# Mutating a minibinder against a Rhodococcus DUF222 protein

An arginine stands out among the alanines, valines and leucines of one long helix in the target, a DUF222 domain-containing protein from Rhodococcus. The starting design, a 72-residue minibinder, is modelled against this helix and its neighbours. All structures and binding outcomes here are predicted by computation; none has been measured.

Target sequence: MSDYTDTLNALATSTETAVVALYERFLAGDITEAEFVELGTVALEVANARGAALADLALATQLSVQRKEPVPTVGLSSTRTKTVARQAILDALTEDGDATEAVRVAVRAETLAGAQDAYHEGMQEQGVKAWTRVLNSGACKLCQDLAGDVLPGHAEMYHHKGCGCSQKPVGEEPNGNSTRSGRSRNNRGRNTRGRDAAGPRNVVTVAI

Starting binder: MSEKKYKIVEVPKERFDELFKKVHSLDTDLPIDGLVSYSEEELDEYKEEVTKEFKEDAQEIYEDFVEELKEQ

The predicted pose of the binder on its target:
């Protein structure tokens, strides 16, 4: 587990805690539902912007180490808008069952997705050729099965709602004596193209 | 010039811990009572200021890290 992955998940935990506290203030009658939605949206927008900055730092520093030369930050911004953030909260409020848990799950998922989207966009901007999944400590069985797969740089990372996994570039060493074929060997029996991902095989052999 | 030899690395954990202090501040320091009285314009300014500060901190951390790499 990388320090970036840990920090990303800490951001998500802090954001869900803050928005759940806002929701509890609404339940207590201290603020209106409209005020909760507005303030929760602000918390998510701030978290998404912070997640993009975290992703920008993590990607540039990781590539600098791998490529053995300074790689500038991209200047990433979140592509997740106020409308997206507000809708995530509104959708959570309409779910059957425990509304507080629905809010917690929605806020965490939105925060994680914001940083994950930014990191992926940064990889496109930086010309990353291939990547592998970095598991969060609570990764589900499906995500664990996807670990070790080497995917082409343009492939999006599969993430279920609330997935705390992240991406890490591979094969970026300048002298070309990297471990790229070892990673391909580890994955050749898996289907990793973002389908149901339950099936083995059809891992693309990465010739980088 | 020979190929650069970095002692490391991955970004040191304390660099991410600096950003984490900002994340923890969000969790505990959303000034709800003040923000409830804010206009939409004031909320936008708050969002811009807080995110700008965080982005500047992350960029500073990046620059310090790259300078450390150059000095190896």
């Amino acid at each position: 587990m990388s320090d970036y992955t840990d920090t990303l998940n800490a951001l998500a935990t802090s954001t869900e805690t803050a928005v759940v506290a806002l929701y509890e203030r609404f339940l207590a009658g201290d603020i209106t539902e409209a005020e909760f939605v507005e303030l929760g949206t602000v918390a998510l927008e701030v978290a998404n912007a912070r997640g993009a900055a975290l992703a920008d730092l993590a990607l540039a520093t990781q590539l600098s180490v791998q490529r053995k030369e300074p790689v500038p930050t991209v200047g990433l911004s979140s592509t997740r808008t106020k409308t997206v953030a507000r809708q995530a909260i509104l959708d959570a409020l309409t779910e059957d069952g425990d509304a507080t848990e629905a809010v917690r799950v929605a806020v965490r998922a939105e925060t994680l997705a914001g940083a994950q989207d930014a990191y992926h966009e940064g990889m496109q901007e930086q010309g990353v050729k291939a990547w592998t999944r970095v598991l969060n400590s609570g990764a589900c069985k499906l995500c664990q099965d996807l670990a070790g797969d080497v995917l082409p740089g343009h492939a999006e990372m599969y993430h279920h709602k609330g997935c705390g996994c992240s991406q890490k570039p591979v094969g970026e060493e300048p002298n070309g004596n990297s471990t790229r074929s070892g990673r391909s060997r580890n994955n050749r029996g898996r289907n990793t193209r973002g389908r149901d991902a339950a099936g083995p095989r059809n891992v693309v052999t990465v010739a980088i | 010039m020979s190929e650069k030899k970095y002692k490391i690395v991955e970004v040191p954990k304390e660099r991410f811990d600096e950003l984490f202090k900002k994340v923890h501040s969000l969790d505990t320091d959303l000034p709800i009572d003040g923000l409830v009285s804010y206009s939409e314009e004031e909320l936008d300014e708050y969002k811009e200021e807080v995110t700008k500060e965080f982005k500047e901190d992350a960029q500073e951390i990046y620059e310090d890290f790259v300078e450390e790499l150059k000095e190896q």

Each variant is made from, and compared with, the current lead, initially the starting design. Mutations always refer to the binder.

## 1. Q59N

Gln59, in the binder's third helix, hydrogen-bonds to the target's Thr73. With Q59N, predicted affinity is essentially unchanged, and the lead stands. The shorter asparagine finds no steady partner, suggesting that this bond contributes little.

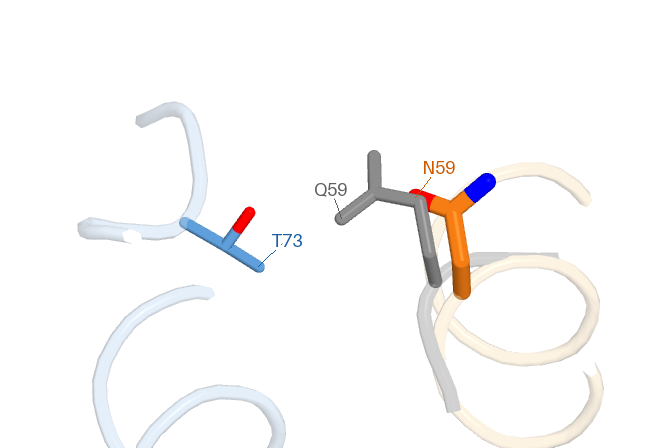
Q59N beside the target's Thr73, with the old side chain gray, the new one orange and target residues blue. The close-ups each come from a single predicted structure, whose polar contacts are dashed; the text goes by what most predictions agree on, which may be fewer bonds.

## 2. K55I

K55I replaces a third-helix lysine that grazes the target's Ala53, Leu76 and Ser77. The variant is expected to bind about as well, and is not retained. The binder repositions, but isoleucine only brushes target Ala53, so its hydrophobic surface probably goes unused.

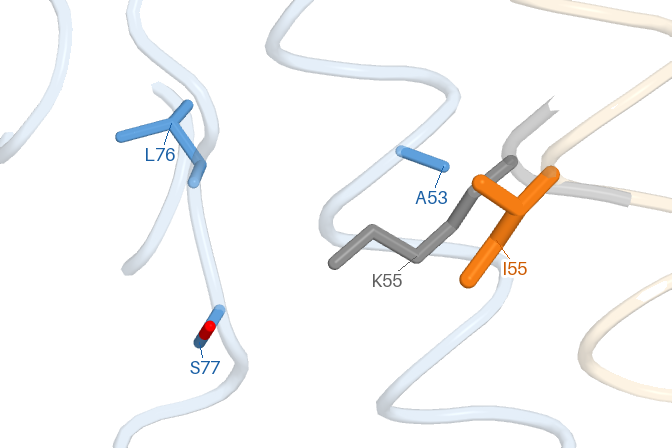
K55I with the target's Ala53, Leu76 and Ser77.

## 3. I32E, A58M and Q59L

Ile32, in the second helix, rests against target Leu22; Ala58 skims target Ala53 and Leu57; Gln59 bonds to target Thr73. Predicted affinity falls with the three mutations, which are discarded. In a shifted pose, methionine engages the target's Ala53, Leu54 and Leu57, while glutamate and leucine hardly reach their old partners. Placing a charge against a leucine may be costly, though no mutation is isolated.

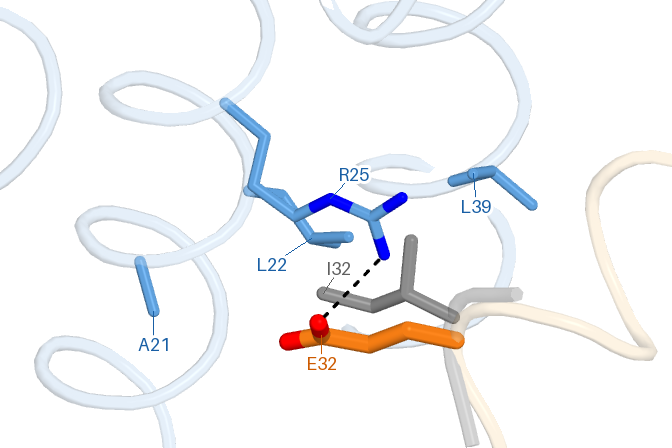
I32E with the target's Ala21, Leu22, Arg25 and Leu39.

## 4. K47R

Lys47, in the third helix, lies against the target's Glu45 and Val46 and forms a salt bridge with the former. K47R is expected to hurt, so the lead keeps lysine. Arginine preserves the bridge but loses target Val46 as the binder moves, suggesting that charge alone does not satisfy this position.

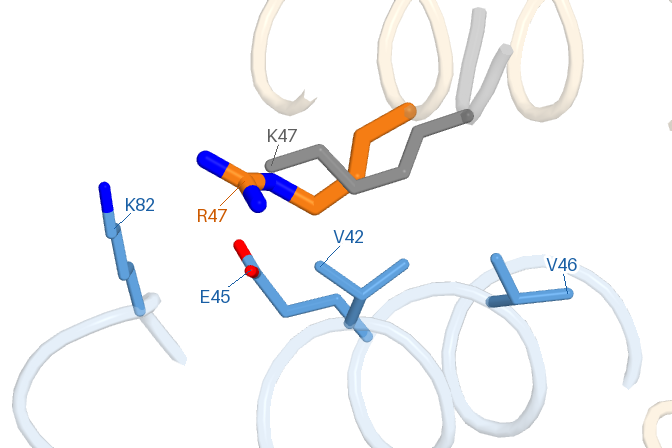
K47R with the target's Val42, Glu45, Val46 and Lys82.

## 5. I32E and V36N

These mutations make two second-helix residues polar: Ile32, against target Leu22, and Val36, against target Ile31. The variant is expected to be a weaker binder and is dropped. Glutamate makes a backbone hydrogen bond with target Arg25, but the binder's Asp33 loses its salt bridge to that arginine, and asparagine has no stable contact. This patch seems to prefer nonpolar partners.

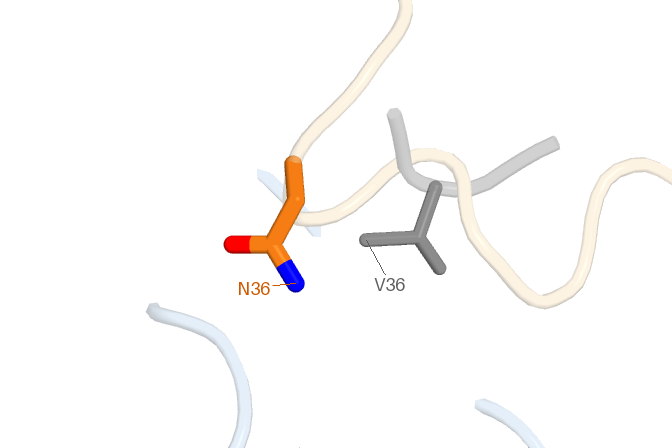
V36N, with the old binder overlaid on the new pose and no target residue near enough to draw.

## 6. L30I

Leu30, in the loop after the binder's first helix, touches target Ala18. L30I leaves predicted affinity about level and is not adopted. The binder settles differently, with isoleucine against target Ala43, apparently exchanging one small hydrophobic contact for another.

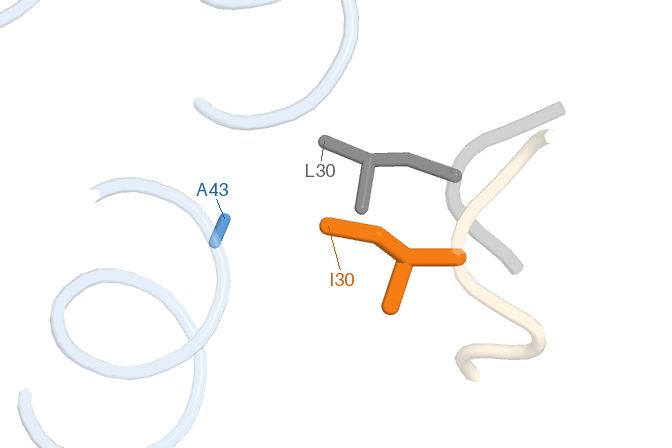
L30I near the target's Ala43, with the old binder overlaid on the new pose.

## 7. K47M

K47M removes the charge from the lysine that meets target Glu45 and Val46. Predicted affinity falls, and the lead is unchanged. Methionine touches both residues but cannot form the salt bridge, and in the altered pose the binder's Phe54 leaves target Ala53. Either loss could matter; the contacts do not settle which.

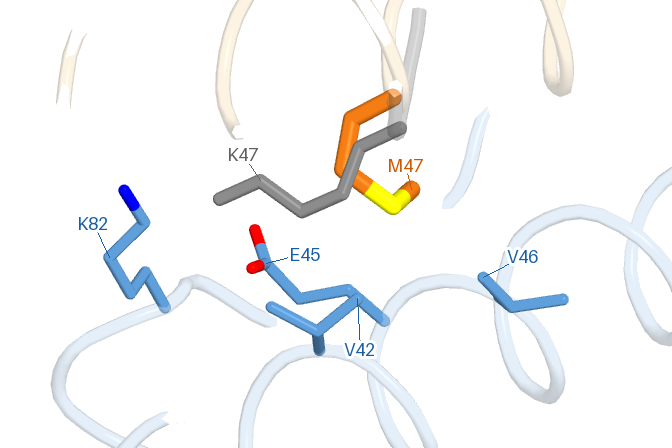
K47M with the target's Val42, Glu45, Val46 and Lys82.

## 8. H24M and L43D

His24, in the first helix, has no steady partner, whereas Leu43, in the third, nestles against the target's Glu38, Leu39 and Val42. The double mutant is expected to be a much weaker binder and is rejected. The pose changes, and methionine reaches target Thr7 and Leu11. Aspartate is the likelier culprit, since it gives up hydrophobic packing and brings negative charge close to target Glu38.

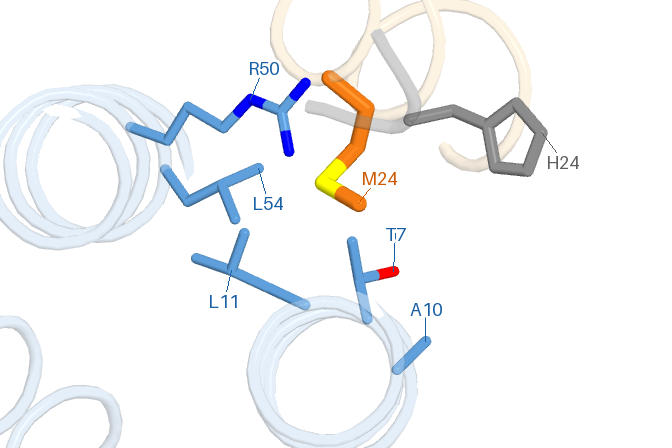
H24M with the target's Thr7, Ala10, Leu11, Arg50 and Leu54, the old binder overlaid on the new pose.

## 9. D27M

Asp27, in the loop after the first helix, makes only glancing contact with target Ser14. With D27M, predicted affinity rises, and this variant becomes the current lead. Methionine lies against the target's Thr7, Leu11 and Leu54, and as the binder shifts, its Tyr62 gains a hydrogen bond to target Ser64. A flexible nonpolar side chain probably suits these leucines better than a short, charged one.

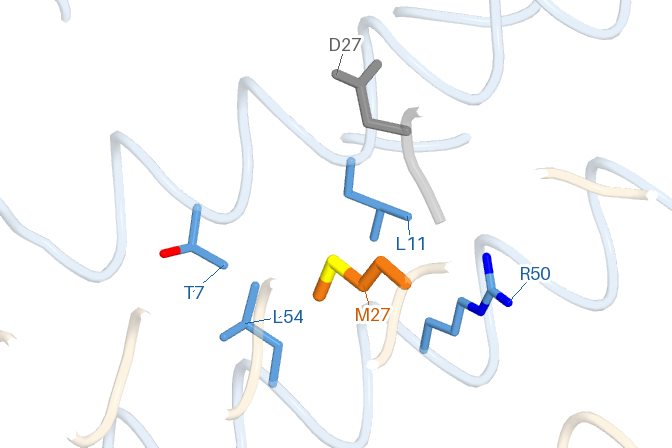
D27M with the target's Thr7, Leu11, Arg50 and Leu54, the old binder overlaid on the new pose.

## 10. Y6F and L30R

In the current lead, Tyr6, near the binder's N-terminus, touches target residues Thr205 to Ala207, and Leu30 touches target Ala43 and Val46. Together the mutations are expected to help, and both are carried forward. Phenylalanine sits against the target's Ser64, Lys68, Glu69 and Pro70, with a backbone hydrogen bond to Lys68. Arginine has no steady partner, though the binder's Met27 and Asp29 gain backbone hydrogen bonds with target Arg50. Either rearrangement might explain the gain.

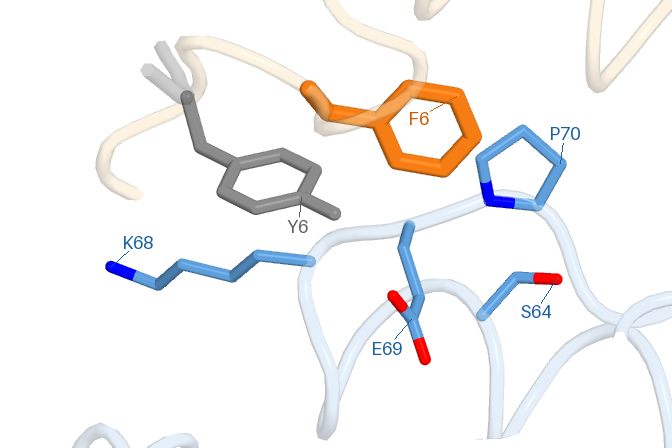
Y6F with the target's Ser64, Lys68, Glu69 and Pro70, the old binder overlaid on the new pose.

## 11. R30L, V36L and K47V

Arg30 is unengaged, Val36 now only skims target Arg25, and Lys47 still meets target Glu45 and Val46. The triple mutant is expected to be a stronger binder and takes over as the lead. In an adjusted pose, the restored Leu30 covers target Val42, Ala43 and Val46; Leu36 reaches target Ile31, Glu35 and Leu39; and Val47 contacts target Val42, Glu45 and Val46.

Broader hydrophobic packing is the likely reason, although the credit cannot be divided. The salt bridge at position 47 is dispensable in this combination, even though methionine alone fared worse than lysine.

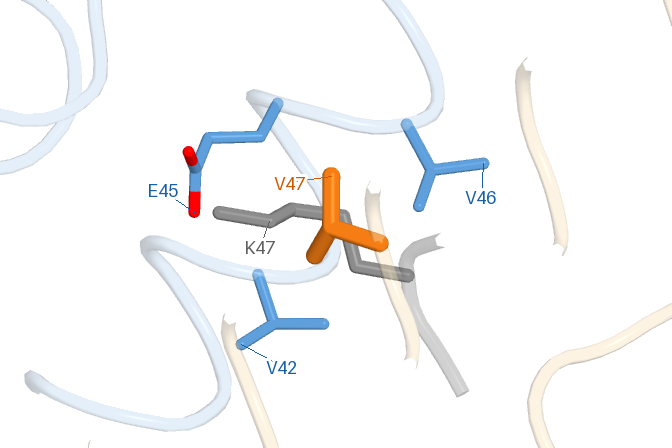
K47V with the target's Val42, Glu45 and Val46.

## 12. F20L and K70R

Phe20, in the first helix, spans the target's Asp3, Tyr4, Leu54, Leu57 and Ala58, while Lys70 touches target Pro70. Predicted affinity hardly moves, and neither mutation is kept. Leucine retains those partners except Leu54, and arginine turns to target Ile208. A smaller hydrophobic residue appears tolerable at position 20.

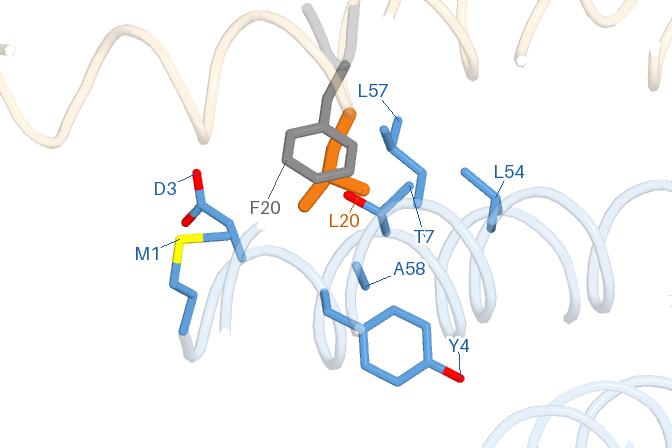
F20L with the target's Met1, Asp3, Tyr4, Thr7, Leu54, Leu57 and Ala58.

## 13. D17N and V50T

The first helix's Asp17 touches target Ser2, and the third helix's Val50 touches target Val46. These mutations are expected to make little difference, so the lead stays. Asparagine grazes target Asp3 and threonine only brushes target Val46, but the binder's Thr51 picks up that valine, perhaps compensating.

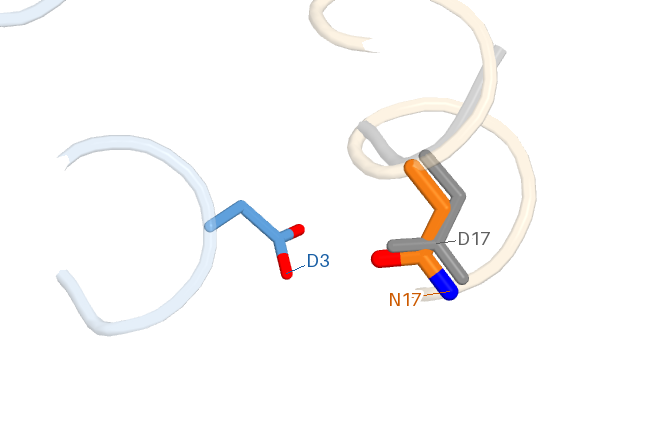
D17N near the target's Asp3, with the old binder overlaid on the new pose.

## 14. M27Q, D33I and Y62V

Met27 lies against target Leu11, Arg50 and Leu54, and Asp33 pairs with target Arg25. Tyr62, in the third helix, contacts the target's Leu57, Ala60, Thr61 and Thr73, and hydrogen-bonds to its Ser64 and the backbone of its Ala60 and Val71.

Predicted affinity falls sharply, and the variant is abandoned. The binder shifts: glutamine loses target Leu54, isoleucine touches target Arg25 without a salt bridge, and valine keeps only target Leu57. Losing the tyrosine's network plausibly costs most, but all three mutations may contribute.

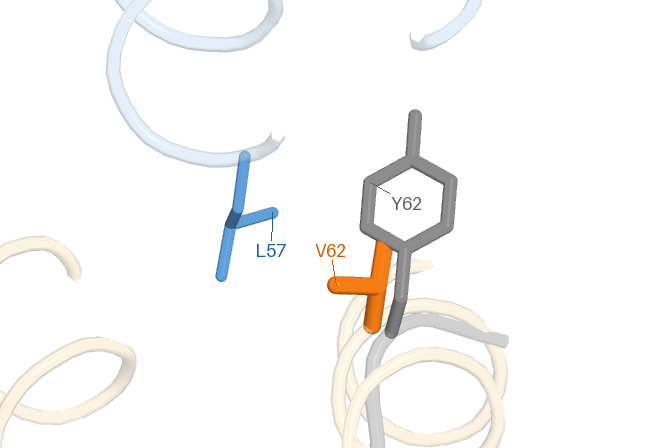
Y62V near the target's Leu57, with the old binder overlaid on the new pose.

## 15. I8V, F16N and Q59E

Ile8, in the N-terminal loop, touches target Lys68; Phe16, in the first helix, touches target Thr61 and Val65; Gln59 bonds to target Thr73. The variant is expected to bind comparably and is set aside. After repositioning, valine meets target Asn202, asparagine skims target Ser2 and Asp3, and glutamate keeps the hydrogen bond. A new salt bridge from the binder's Lys4 to target Glu172 may offset the lost aromatic packing.

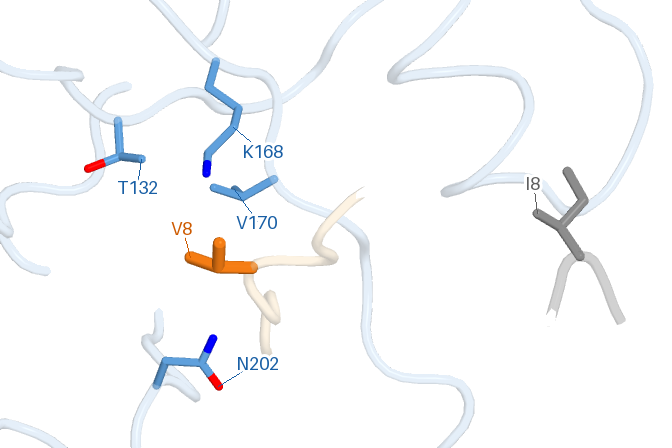
I8V with the target's Thr132, Lys168, Val170 and Asn202, the old binder overlaid on the new pose.

## 16. T28P

The loop residue Thr28 makes a backbone hydrogen bond with target Arg50. T28P is expected neither to help nor to hurt, and threonine stays. Proline keeps the bond, as fits an interaction through the main-chain carbonyl.

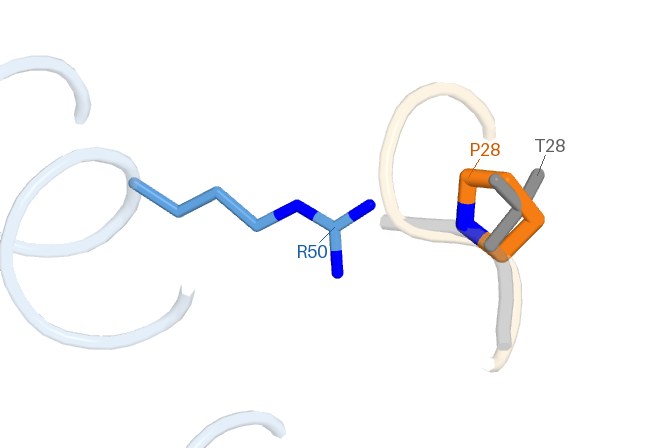
T28P beside the target's Arg50.

## 17. L19I and F54L

Leu19, in the first helix, touches target Leu57 and Thr61, while Phe54, in the third, covers target Arg50 and Ala53. Predicted affinity falls, and the lead is retained. Isoleucine loses target Thr61, and leucine exchanges target Ala53 for Ala49. Both replacements are hydrophobic, so shape probably matters at one or both positions.

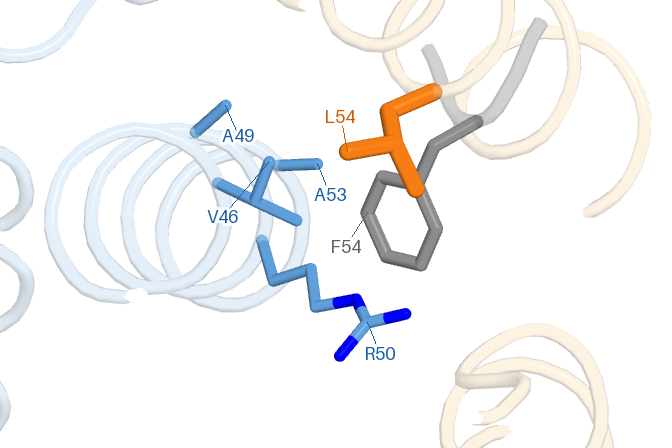
F54L with the target's Val46, Ala49, Arg50 and Ala53.

## 18. F65W and V66A

Late in the third helix, Phe65 rests against target Thr61 and Val66 against target Pro70. Predicted affinity holds steady, and the mutations are not adopted. Tryptophan finds no additional partner and alanine only grazes the proline, suggesting that this edge is fairly indifferent to size.

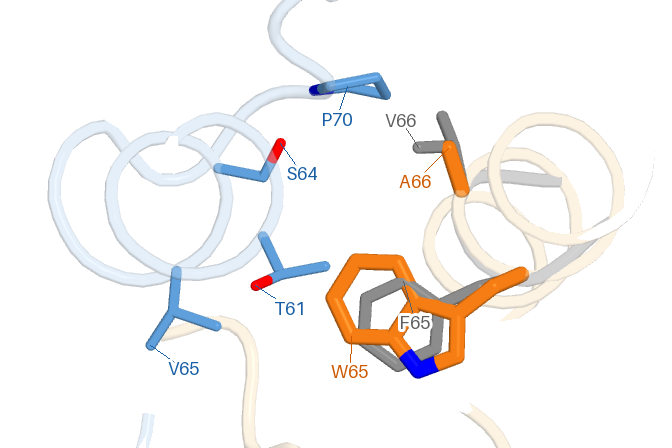
F65W and V66A with the target's Thr61, Ser64, Val65 and Pro70.

## The final design

The best design overall is variant 11, which carries Y6F, D27M, V36L and K47V, with Leu30 restored. It is expected to be a far stronger binder than the starting design, and its interface is confidently predicted, although the contacts made by Phe6 in variant 10 do not persist.

Final binder: MSEKKFKIVEVPKERFDELFKKVHSLMTDLPIDGLLSYSEEELDEYVEEVTKEFKEDAQEIYEDFVEELKEQ

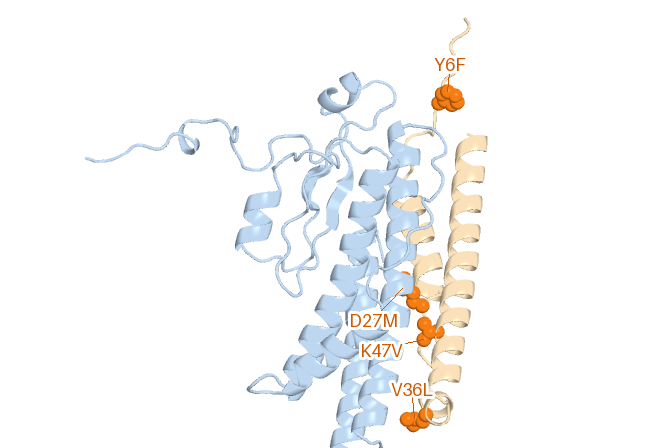
The whole final complex, with the target pale blue, the binder pale orange and side chains that differ from the start as orange spheres.

## What the target wants from a binder

The predictions favor broad nonpolar coverage of the target helix from Leu39 to Val65 and its neighbours. The clearest single gain is methionine at binder position 27, against target Leu11, Arg50 and Leu54. Mostly on evidence from combined mutations, they also favor aliphatic residues at binder positions 30, 32, 36 and 43, with valine at 47, facing the target's Leu22, Ile31, Leu39, Val42 and Val46. Further along, the preferred binder residues are Leu19 and a hydrophobic residue at 20 against target Leu57, Phe54 over target Arg50 and Ala53, and Tyr62, which combines ring packing with hydrogen bonds.

Polar contacts supplement this core: the binder's Asp33 pairs with target Arg25, its Glu40 and Asp44 pair with target Lys82, and its backbone at 28 meets target Arg50. Binder positions 28, 55, 59, 65 and 66 appear tolerant of the substitutions tried.

The predictions disfavor arginine or methionine as lone replacements for the binder's Lys47, and variants that put an acid at 32 or 43. Above all, they argue against combinations that place negative charge beside target Glu38 or strip away the binder's Met27, Asp33 and Tyr62.